# Reshaping a Minibinder for a DUF4440 Domain Protein

The target is a DUF4440 domain-containing protein from Pseudomonadota: MQVEPIREEILRLERERCRALVARDLQALAGLMDDRLVHVHATGKVDDKAQYLEMVAQHIDFLRVERADMNVRVHGDTAIASGHLEQAIVLRESGEKRLMKAYATQVWIRSEGAWRQCAFQATNT

The starting design is an 82-residue helical minibinder: SDEELRRQIEDLVKRTKEALEEFIELYKDKGSKKAEELIAYIERGLVEHKQAHESGKVTGKQYKRLLAKLFDKIIFHYYQGF

Predicted structure:
């Protein structure tokens, strides 16, 4: 299987993840995530899939989610993507806006013809 | 209504205390000075905002807004760090 089409698909999926966060499209987000997702927040808080979706549902509005300088490495049914992450958010109870910048590494796995994210970890920059 | 506002305030106080407990557990034994400062800030804020409301210095709507800022400060740092 050629690597360049897989890189393009992973980048497309990451753009969809960013869109879905901004739209608060929980169904789309869930469809992009492996059921055994490990999401590590910049604090080191570890969420599973349900916990992460709850955060998106309850606490934080995403105004803008952008990636830059993405590197995608493909090995069989595993893809490792890394790059800059910038998120502009609104905290729902107060309406206060925050900007966070991070470098994030994420892992996508292909199962039954579909790529899903199984790991995500960001470090503040 | 005044009764609905009272319920919203009571709910937000409860949720803020619960979020603070979770934040404390997340930072337990990490030695973070910034986390310790935030915890103290939130604890003081809960006391001071309640006293300001009870004394009439702030309205119920103002009190709710002050509580929302405390809650969201915990939420932001709980997920995003310092």
């Amino acid at each position: 299987m050629q690597v360049e089409p897989i890189r393009e698909e992973i980048l497309r999926l990451e753009r969809e993840r960013c869109r879905a966060l901004v739209a608060r499209d929980l169904q789309a987000l869930a469809g992009l995530m492996d059921d055994r997702l490990v999401h590590v927040h910049a604090t080191g808080k570890v969420d599973d899939k349900a916990q992460y979706l709850e955060m998106v549902a309850q606490h934080i509005d995403f105004l803008r989610v952008e990636r830059a300088d993405m590197n995608v490495r493909v090995h069989g049914d595993t893809a490792i993507a890394s790059g800059h992450l910038e998120q502009a958010i609104v905290l729902r109870e107060s309406g206060e806006k925050r900007l966070m910048k991070a470098y994030a590494t994420q892992v996508w796995i292909r199962s039954e013809g579909a790529w899903r994210q199984c790991a995500f970890q960001a470090t503040n920059t | 209504s005044d009764e609905e506002l009272r319920r919203q305030i009571e709910d937000l106080v409860k949720r803020t205390k619960e979020a603070l407990e979770e934040f404390i557990e997340l930072y337990k034994d990490k030695g973070s000075k910034k986390a310790e400062e935030l915890i103290a800030y939130i604890e003081r804020g809960l006391v001071e905002h309640k006293q300001a409301h009870e004394s009439g210095k702030v309205t119920g709507k103002q009190y709710k807004r002050l509580l929302a800022k405390l809650f969201d400060k915990i939420i932001f740092h709980y997920y995003q760090g310092f």

The site spans target strand residues such as His41, Lys45, Ile89 and Leu91, a helix carrying Met55 and His59, and loops around Thr43 and Glu93. The binder meets it mainly through helix 3, with help from helix 1. All structures and binding outcomes here come from a predictive model, and none is measured.

Each mutant is built on, and compared with, the best design so far, called the reference. Mutations are always in the binder.

## Asp72 to Trp and Tyr79 to Asp

What happens when helix 3 trades an acid for a ring, and a ring for an acid?

Result: The mutant ranks far lower. In the reference, Asp72 hydrogen-bonds to target Glu93 and Ser94, while Tyr79 rests against target His41, Lys45 and Met55. The mutant cannot be placed reliably, and either mutation could be responsible.

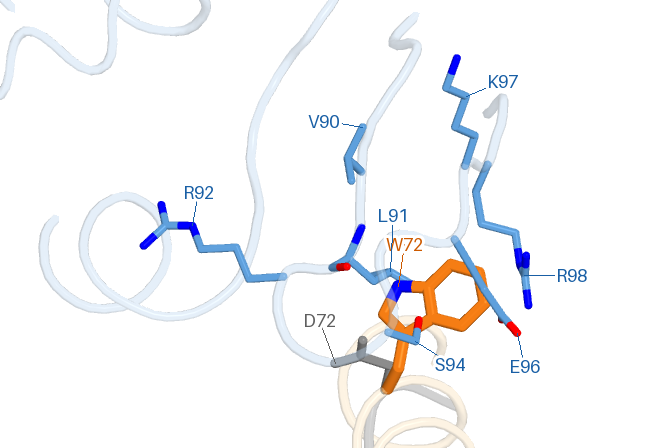
Asp72 to Trp is overlaid on the reference pose, with the old side chain gray, the new one orange, and target residues including Leu91, Ser94 and Arg98 blue. Throughout, dashed lines are the polar contacts of just the one model drawn; only those that persist from model to model count as bonds in the text.

## Ala68 to Lys

How does a long, positive side chain fare at this helix 3 position?

Result: By the model, the mutant is far less likely to bind. Ala68 sits against target Glu93. Lysine might seem a natural partner for that acid, but no dependable pose emerges, perhaps because space is tight.

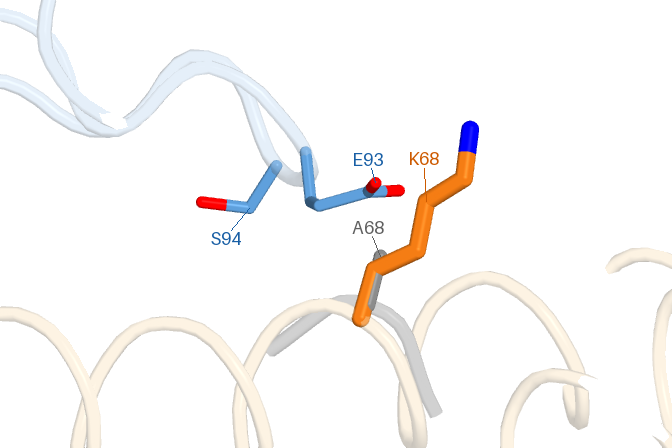
Ala68 to Lys appears beside target Glu93 and Ser94.

## Lys69 to Asn and Phe71 to Lys

What if a positive charge moves along helix 3, replacing a ring?

Result: The pair is predicted to impair binding severely. Lys69 only grazes target Ser94 and Glu96, whereas Phe71 leans on target His59 and Glu93. The mutant's placement is uncertain; the lost ring is a plausible cause, though it is not tested alone.

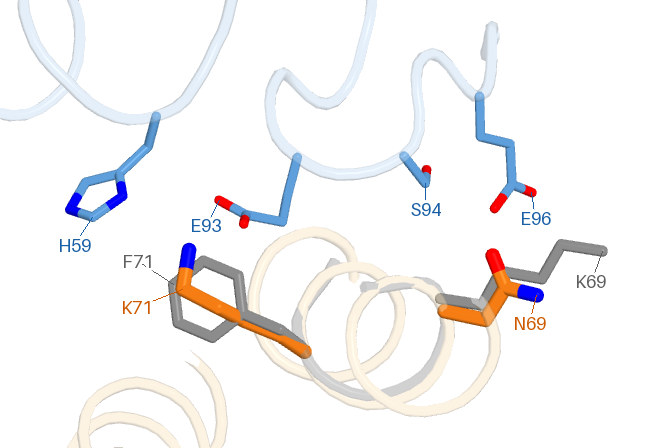
Phe71 to Lys and Lys69 to Asn appear with target His59, Glu93, Ser94 and Glu96.

## Asp72 to Arg

What does reversing this charge do?

Result: The design ranks far lower, without a reliable pose. Aspartate lies against target Leu91 and hydrogen-bonds to the backbone of Glu93 and Ser94, and to the serine side chain. A short carboxylate suits such a loop, and arginine, a long hydrogen-bond donor, probably cannot imitate it.

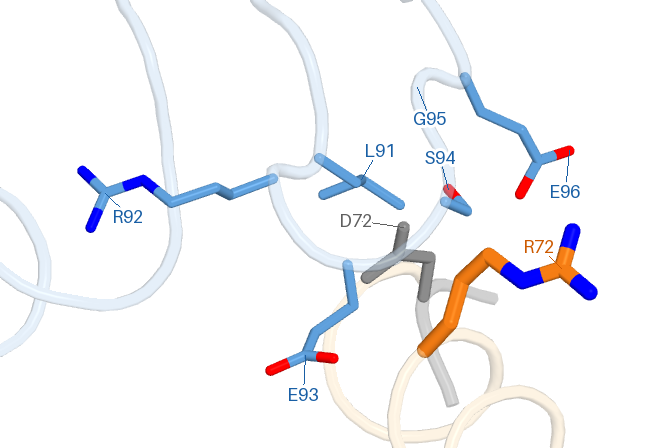
Asp72 to Arg is shown with target Leu91 through Glu96.

## Phe76 to Arg

How does arginine compare with this helix 3 ring?

Result: It is predicted to impair binding. Phe76 contacts target Ile89, Leu91 and Arg98. The mutant's contacts are unresolved, but a positive charge seems ill suited to hydrophobic neighbours and another arginine.

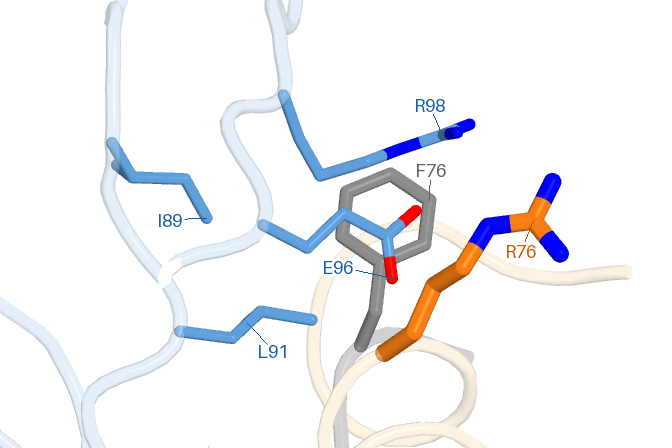
Phe76 to Arg appears among target Ile89, Leu91, Glu96 and Arg98.

## Lys69 to Tyr

What does a ring do at the edge of the interface?

Result: The mutant ranks lower. Lys69 makes only glancing contact with target Ser94 and Glu96, yet tyrosine leaves the pose uncertain. The contacts do not explain why.

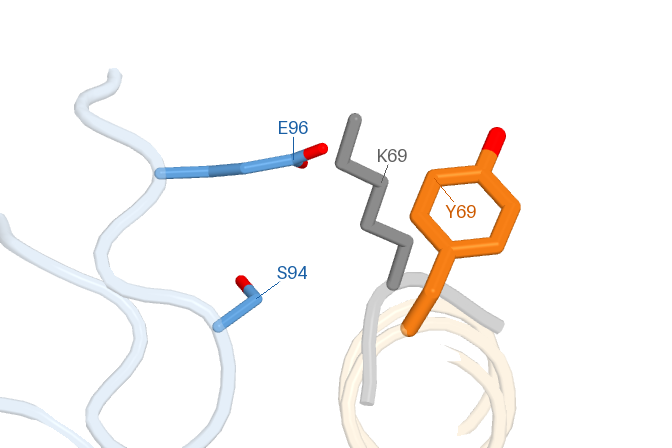
Lys69 to Tyr is drawn near target Ser94 and Glu96.

## Leu26 to Ser and Phe71 to Arg

What if hydrophobic residues on helices 1 and 3 both turn polar?

Result: Binding becomes less likely, by the model. Leu26 lies against target Thr43 and Lys45, and Phe71 against target His59 and Glu93. The mutant finds no convincing placement, possibly through lost packing at either position.

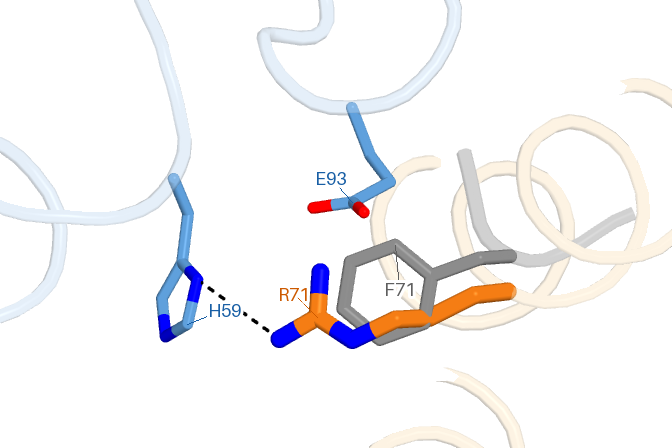
Phe71 to Arg is shown beside target His59 and Glu93.

## Tyr78 to Leu

How does a smaller, aliphatic side chain fare here on helix 3?

Result: The mutant ranks higher and becomes the reference. Leucine keeps tyrosine's backbone hydrogen bond to target Thr43 but drops its contact with target Lys45, which now forms a salt bridge with binder Glu22. Removing the ring may allow that pairing.

Binder Tyr79 also gains contact with target Ile60, while losing its backbone bond to Ala42. Binder Phe71 and Phe76 lose touch with target His59 and Ile89, respectively, so the gain seems to be a net trade.

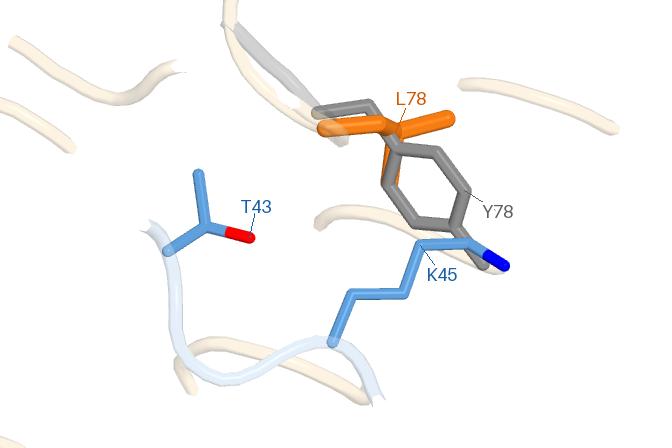
Tyr78 to Leu appears with target Thr43 and Lys45.

## Asp72 to Thr and Ile75 to Val

What do two compact, branched residues do in helix 3?

Result: They are predicted to impair binding greatly, leaving no trustworthy pose. Neutral threonine may not reproduce aspartate's bonds to the target loop, and valine may fall short of target His59 and Ile60, which Ile75 reaches. Their effects cannot be separated.

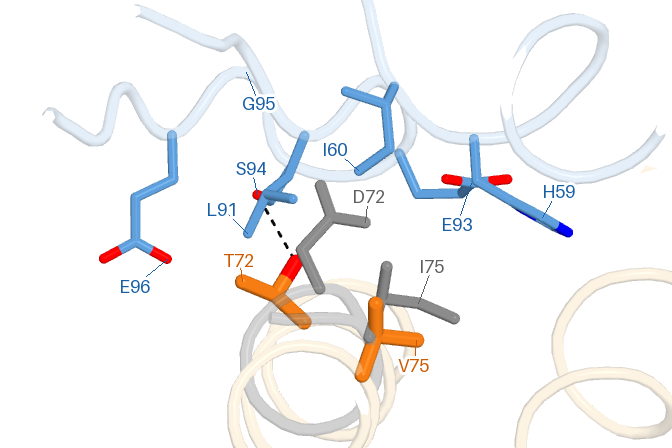
Asp72 to Thr and Ile75 to Val appear with target residues including His59, Ile60, Glu93 and Ser94.

## Asp72 to Phe

What if a hydrophobic ring takes the aspartate's place?

Result: By the model, this mutant is much less likely to bind, and its placement is unresolved. A phenyl ring cannot supply aspartate's hydrogen bonds to target Glu93 and Ser94. A need for that short acceptor would account for tryptophan, arginine and threonine too.

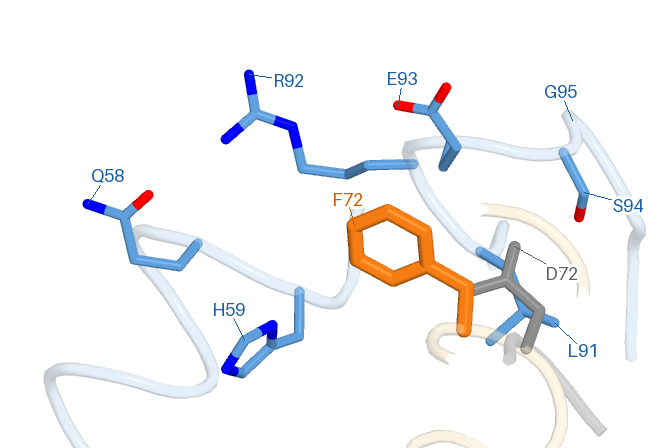
Asp72 to Phe is drawn with target Gln58, His59 and Leu91 through Gly95.

## Tyr27 to Gln and Tyr79 to Ser

How does the design respond when tyrosines on helices 1 and 3 become smaller polar residues?

Result: It ranks far lower and cannot be positioned reliably. Tyr27 merely brushes target Thr43, while Tyr79 nestles among target His41, Lys45, Met55 and Ile60. That makes position 79 the likelier cause, without proving it.

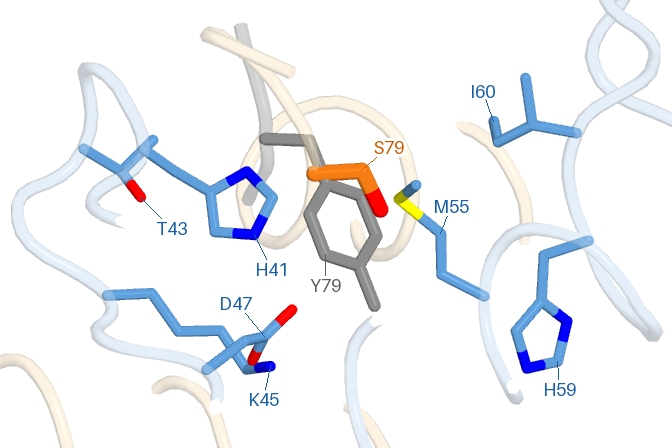
Tyr79 to Ser appears amid target residues including His41, Lys45, Met55 and Ile60.

## Leu26 to Phe and Phe76 to Tyr

What comes of adding a ring on helix 1 and a hydroxyl on helix 3?

Result: The pair is predicted to improve binding, and both join Leu78 in the reference. Leu26 contacts only target Lys45 at this stage, whereas Phe26 covers Thr43, Gly44 and Lys45. Tyr76 keeps phenylalanine's contacts with target Leu91 and Arg98. The broader packing at 26 may explain the gain, but neither mutation is isolated.

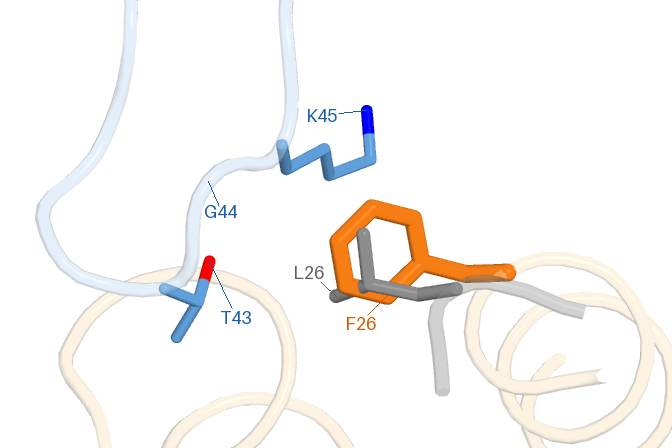
Leu26 to Phe is shown against target Thr43, Gly44 and Lys45.

## Tyr79 to Lys

How does a flexible, charged chain compare with this ring?

Result: The mutant ranks far lower, with no clear pose. Tyrosine offers a broad face to target His41, Lys45 and Met55. Lysine lacks that face and may also be repelled by Lys45.

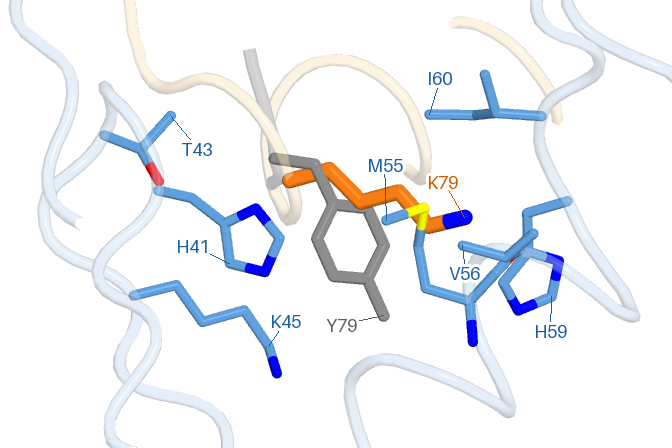
Tyr79 to Lys is overlaid on the reference pose, near target residues including His41, Lys45 and Met55.

## Gln80 to Phe

What happens when an amide near the end of helix 3 becomes aromatic?

Result: The mutant is far more likely to bind, by the model, and becomes the reference. Gln80 touches target Ile89; Phe80 also reaches Ile60 and Met100, keeping the backbone hydrogen bond to target Asn124. The ring apparently fills a hydrophobic patch. Binder Tyr79 regains its backbone bond to target Ala42, while binder Ile75 loses contact with Ile60.

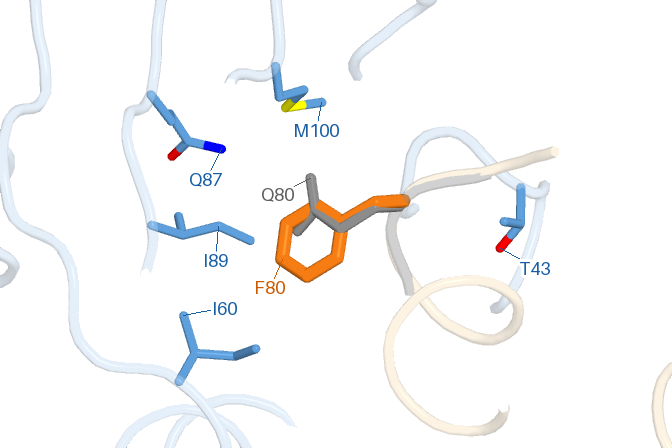
Gln80 to Phe appears with target Thr43, Ile60, Gln87, Ile89 and Met100.

## Arg15 to Tyr and His77 to Glu

What if helix 1 gives up a positive charge and helix 3 takes a negative one?

Result: The pair is predicted to impair binding sharply. Arg15 forms a salt bridge with target Glu93, whereas Tyr15 makes no lasting contact. Residue 77 only skims target Thr43 in either form, and binder Tyr79 loses its bond to target Ala42. The missing bridge is a likely contributor, though Glu77 may matter too.

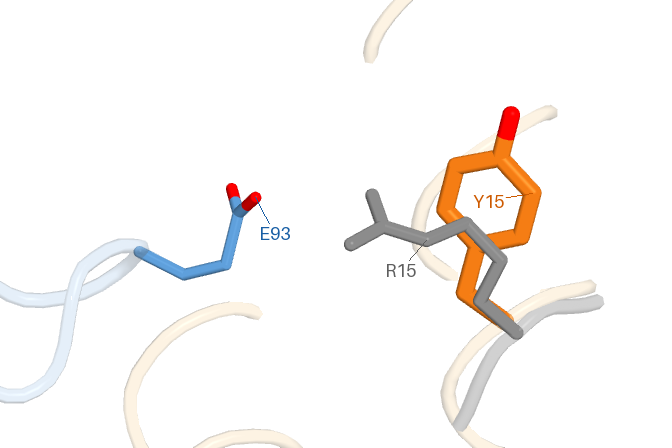
Arg15 to Tyr is drawn with target Glu93.

## Arg7 to Lys and Lys33 to Glu

What do a conservative swap on helix 1 and a charge reversal on helix 2 do?

Result: The mutant ranks about the same, so the reference stands. Neither position engages the target steadily before or after, which probably explains the indifference.

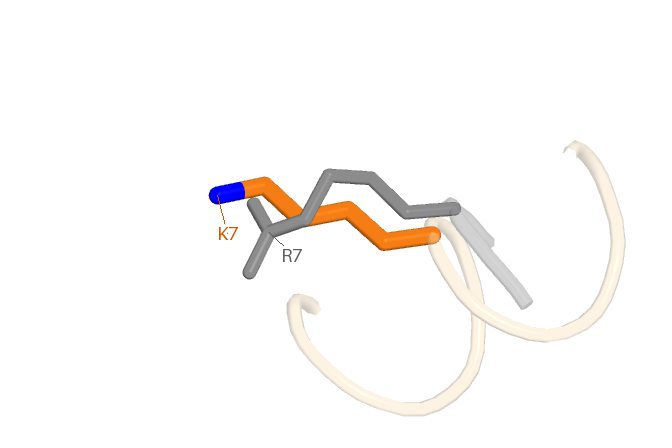
Arg7 to Lys is shown with no target residue near enough to draw.

## Phe26 to Tyr and Phe71 to Arg

How do more polar replacements for these rings on helices 1 and 3 fare?

Result: Together they rank far lower. Tyr26 hydrogen-bonds to the backbone of target Thr43, Gly44 and Lys45 but loses packing against Thr43. Arg71 exchanges packing against target His59 for a hydrogen bond and adds a salt bridge to target Glu93. These bonds may not repay the cost of removing water from polar groups, though the contacts alone do not settle it.

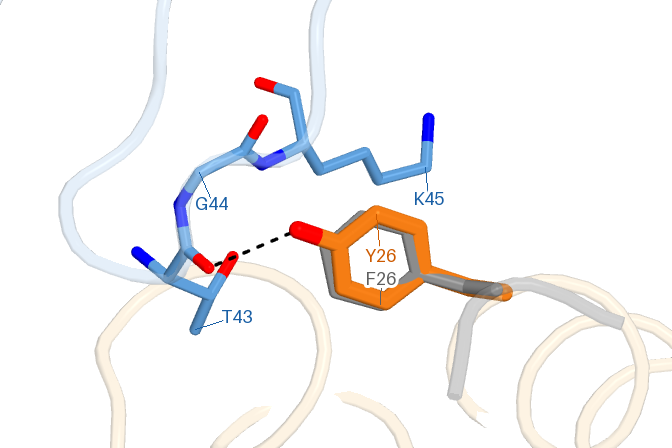
Phe26 to Tyr appears alongside target Thr43, Gly44 and Lys45.

## Tyr79 to Gln

What does a neutral amide do in place of this ring?

Result: By the model, binding is far less likely. Gln79 keeps contact with target His41 and the backbone bond to Ala42, adding another to Thr43. It loses target Lys45 and Met55, however, and binder Ile75 leaves target His59. Lost aromatic packing would fit aspartate, serine and lysine here as well.

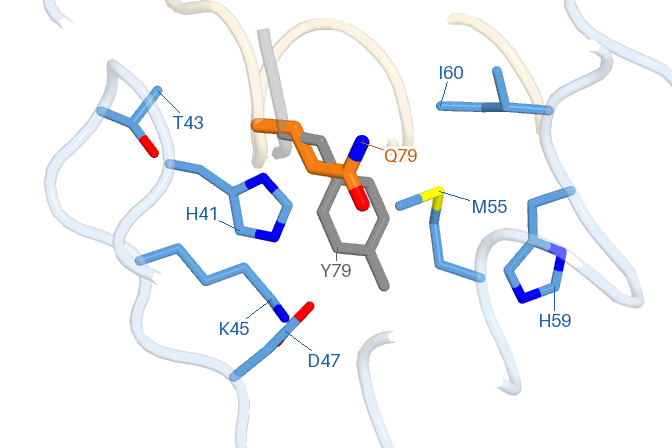
Tyr79 to Gln is shown with target residues including His41, Thr43, Lys45 and Met55.

## What the target wants

The best design carries Leu26 to Phe, Phe76 to Tyr, Tyr78 to Leu and Gln80 to Phe, and ranks far higher than the start, with a confidently predicted interface: SDEELRRQIEDLVKRTKEALEEFIEFYKDKGSKKAEELIAYIERGLVEHKQAHESGKVTGKQYKRLLAKLFDKIIYHLYFGF

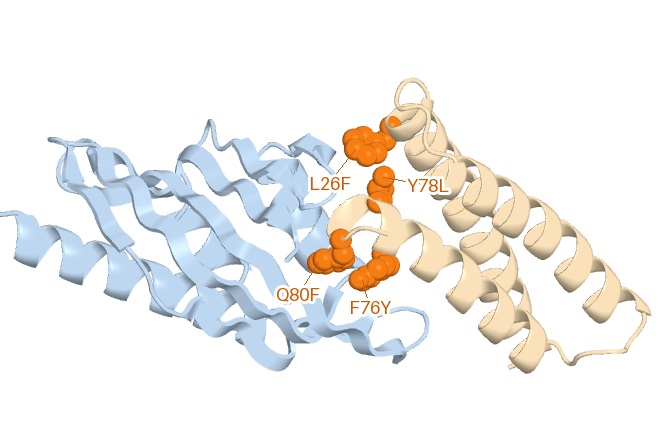
The final complex shows the target in pale blue, the binder in pale orange, and side chains that differ from the start as orange spheres.

The predictions favor a largely aromatic binder face with a short acid, Asp72, hydrogen-bonded to the target's Glu93 and Ser94 loop. They favor binder Tyr79 against target His41, Lys45 and Met55, and binder Phe80 against target Ile60, Ile89 and Met100. Rings at binder positions 26, 71 and 76, aliphatic Ile75 and Leu78, and a small Ala68 complete the face. From helix 1, Arg15 and Glu22 pair with target Glu93 and Lys45, respectively.

The predictions argue against replacing Asp72, removing the ring at 79, or putting positive charges at 68, 76 and probably 71. Extra hydrogen bonds are not favored here when they come at the expense of packing.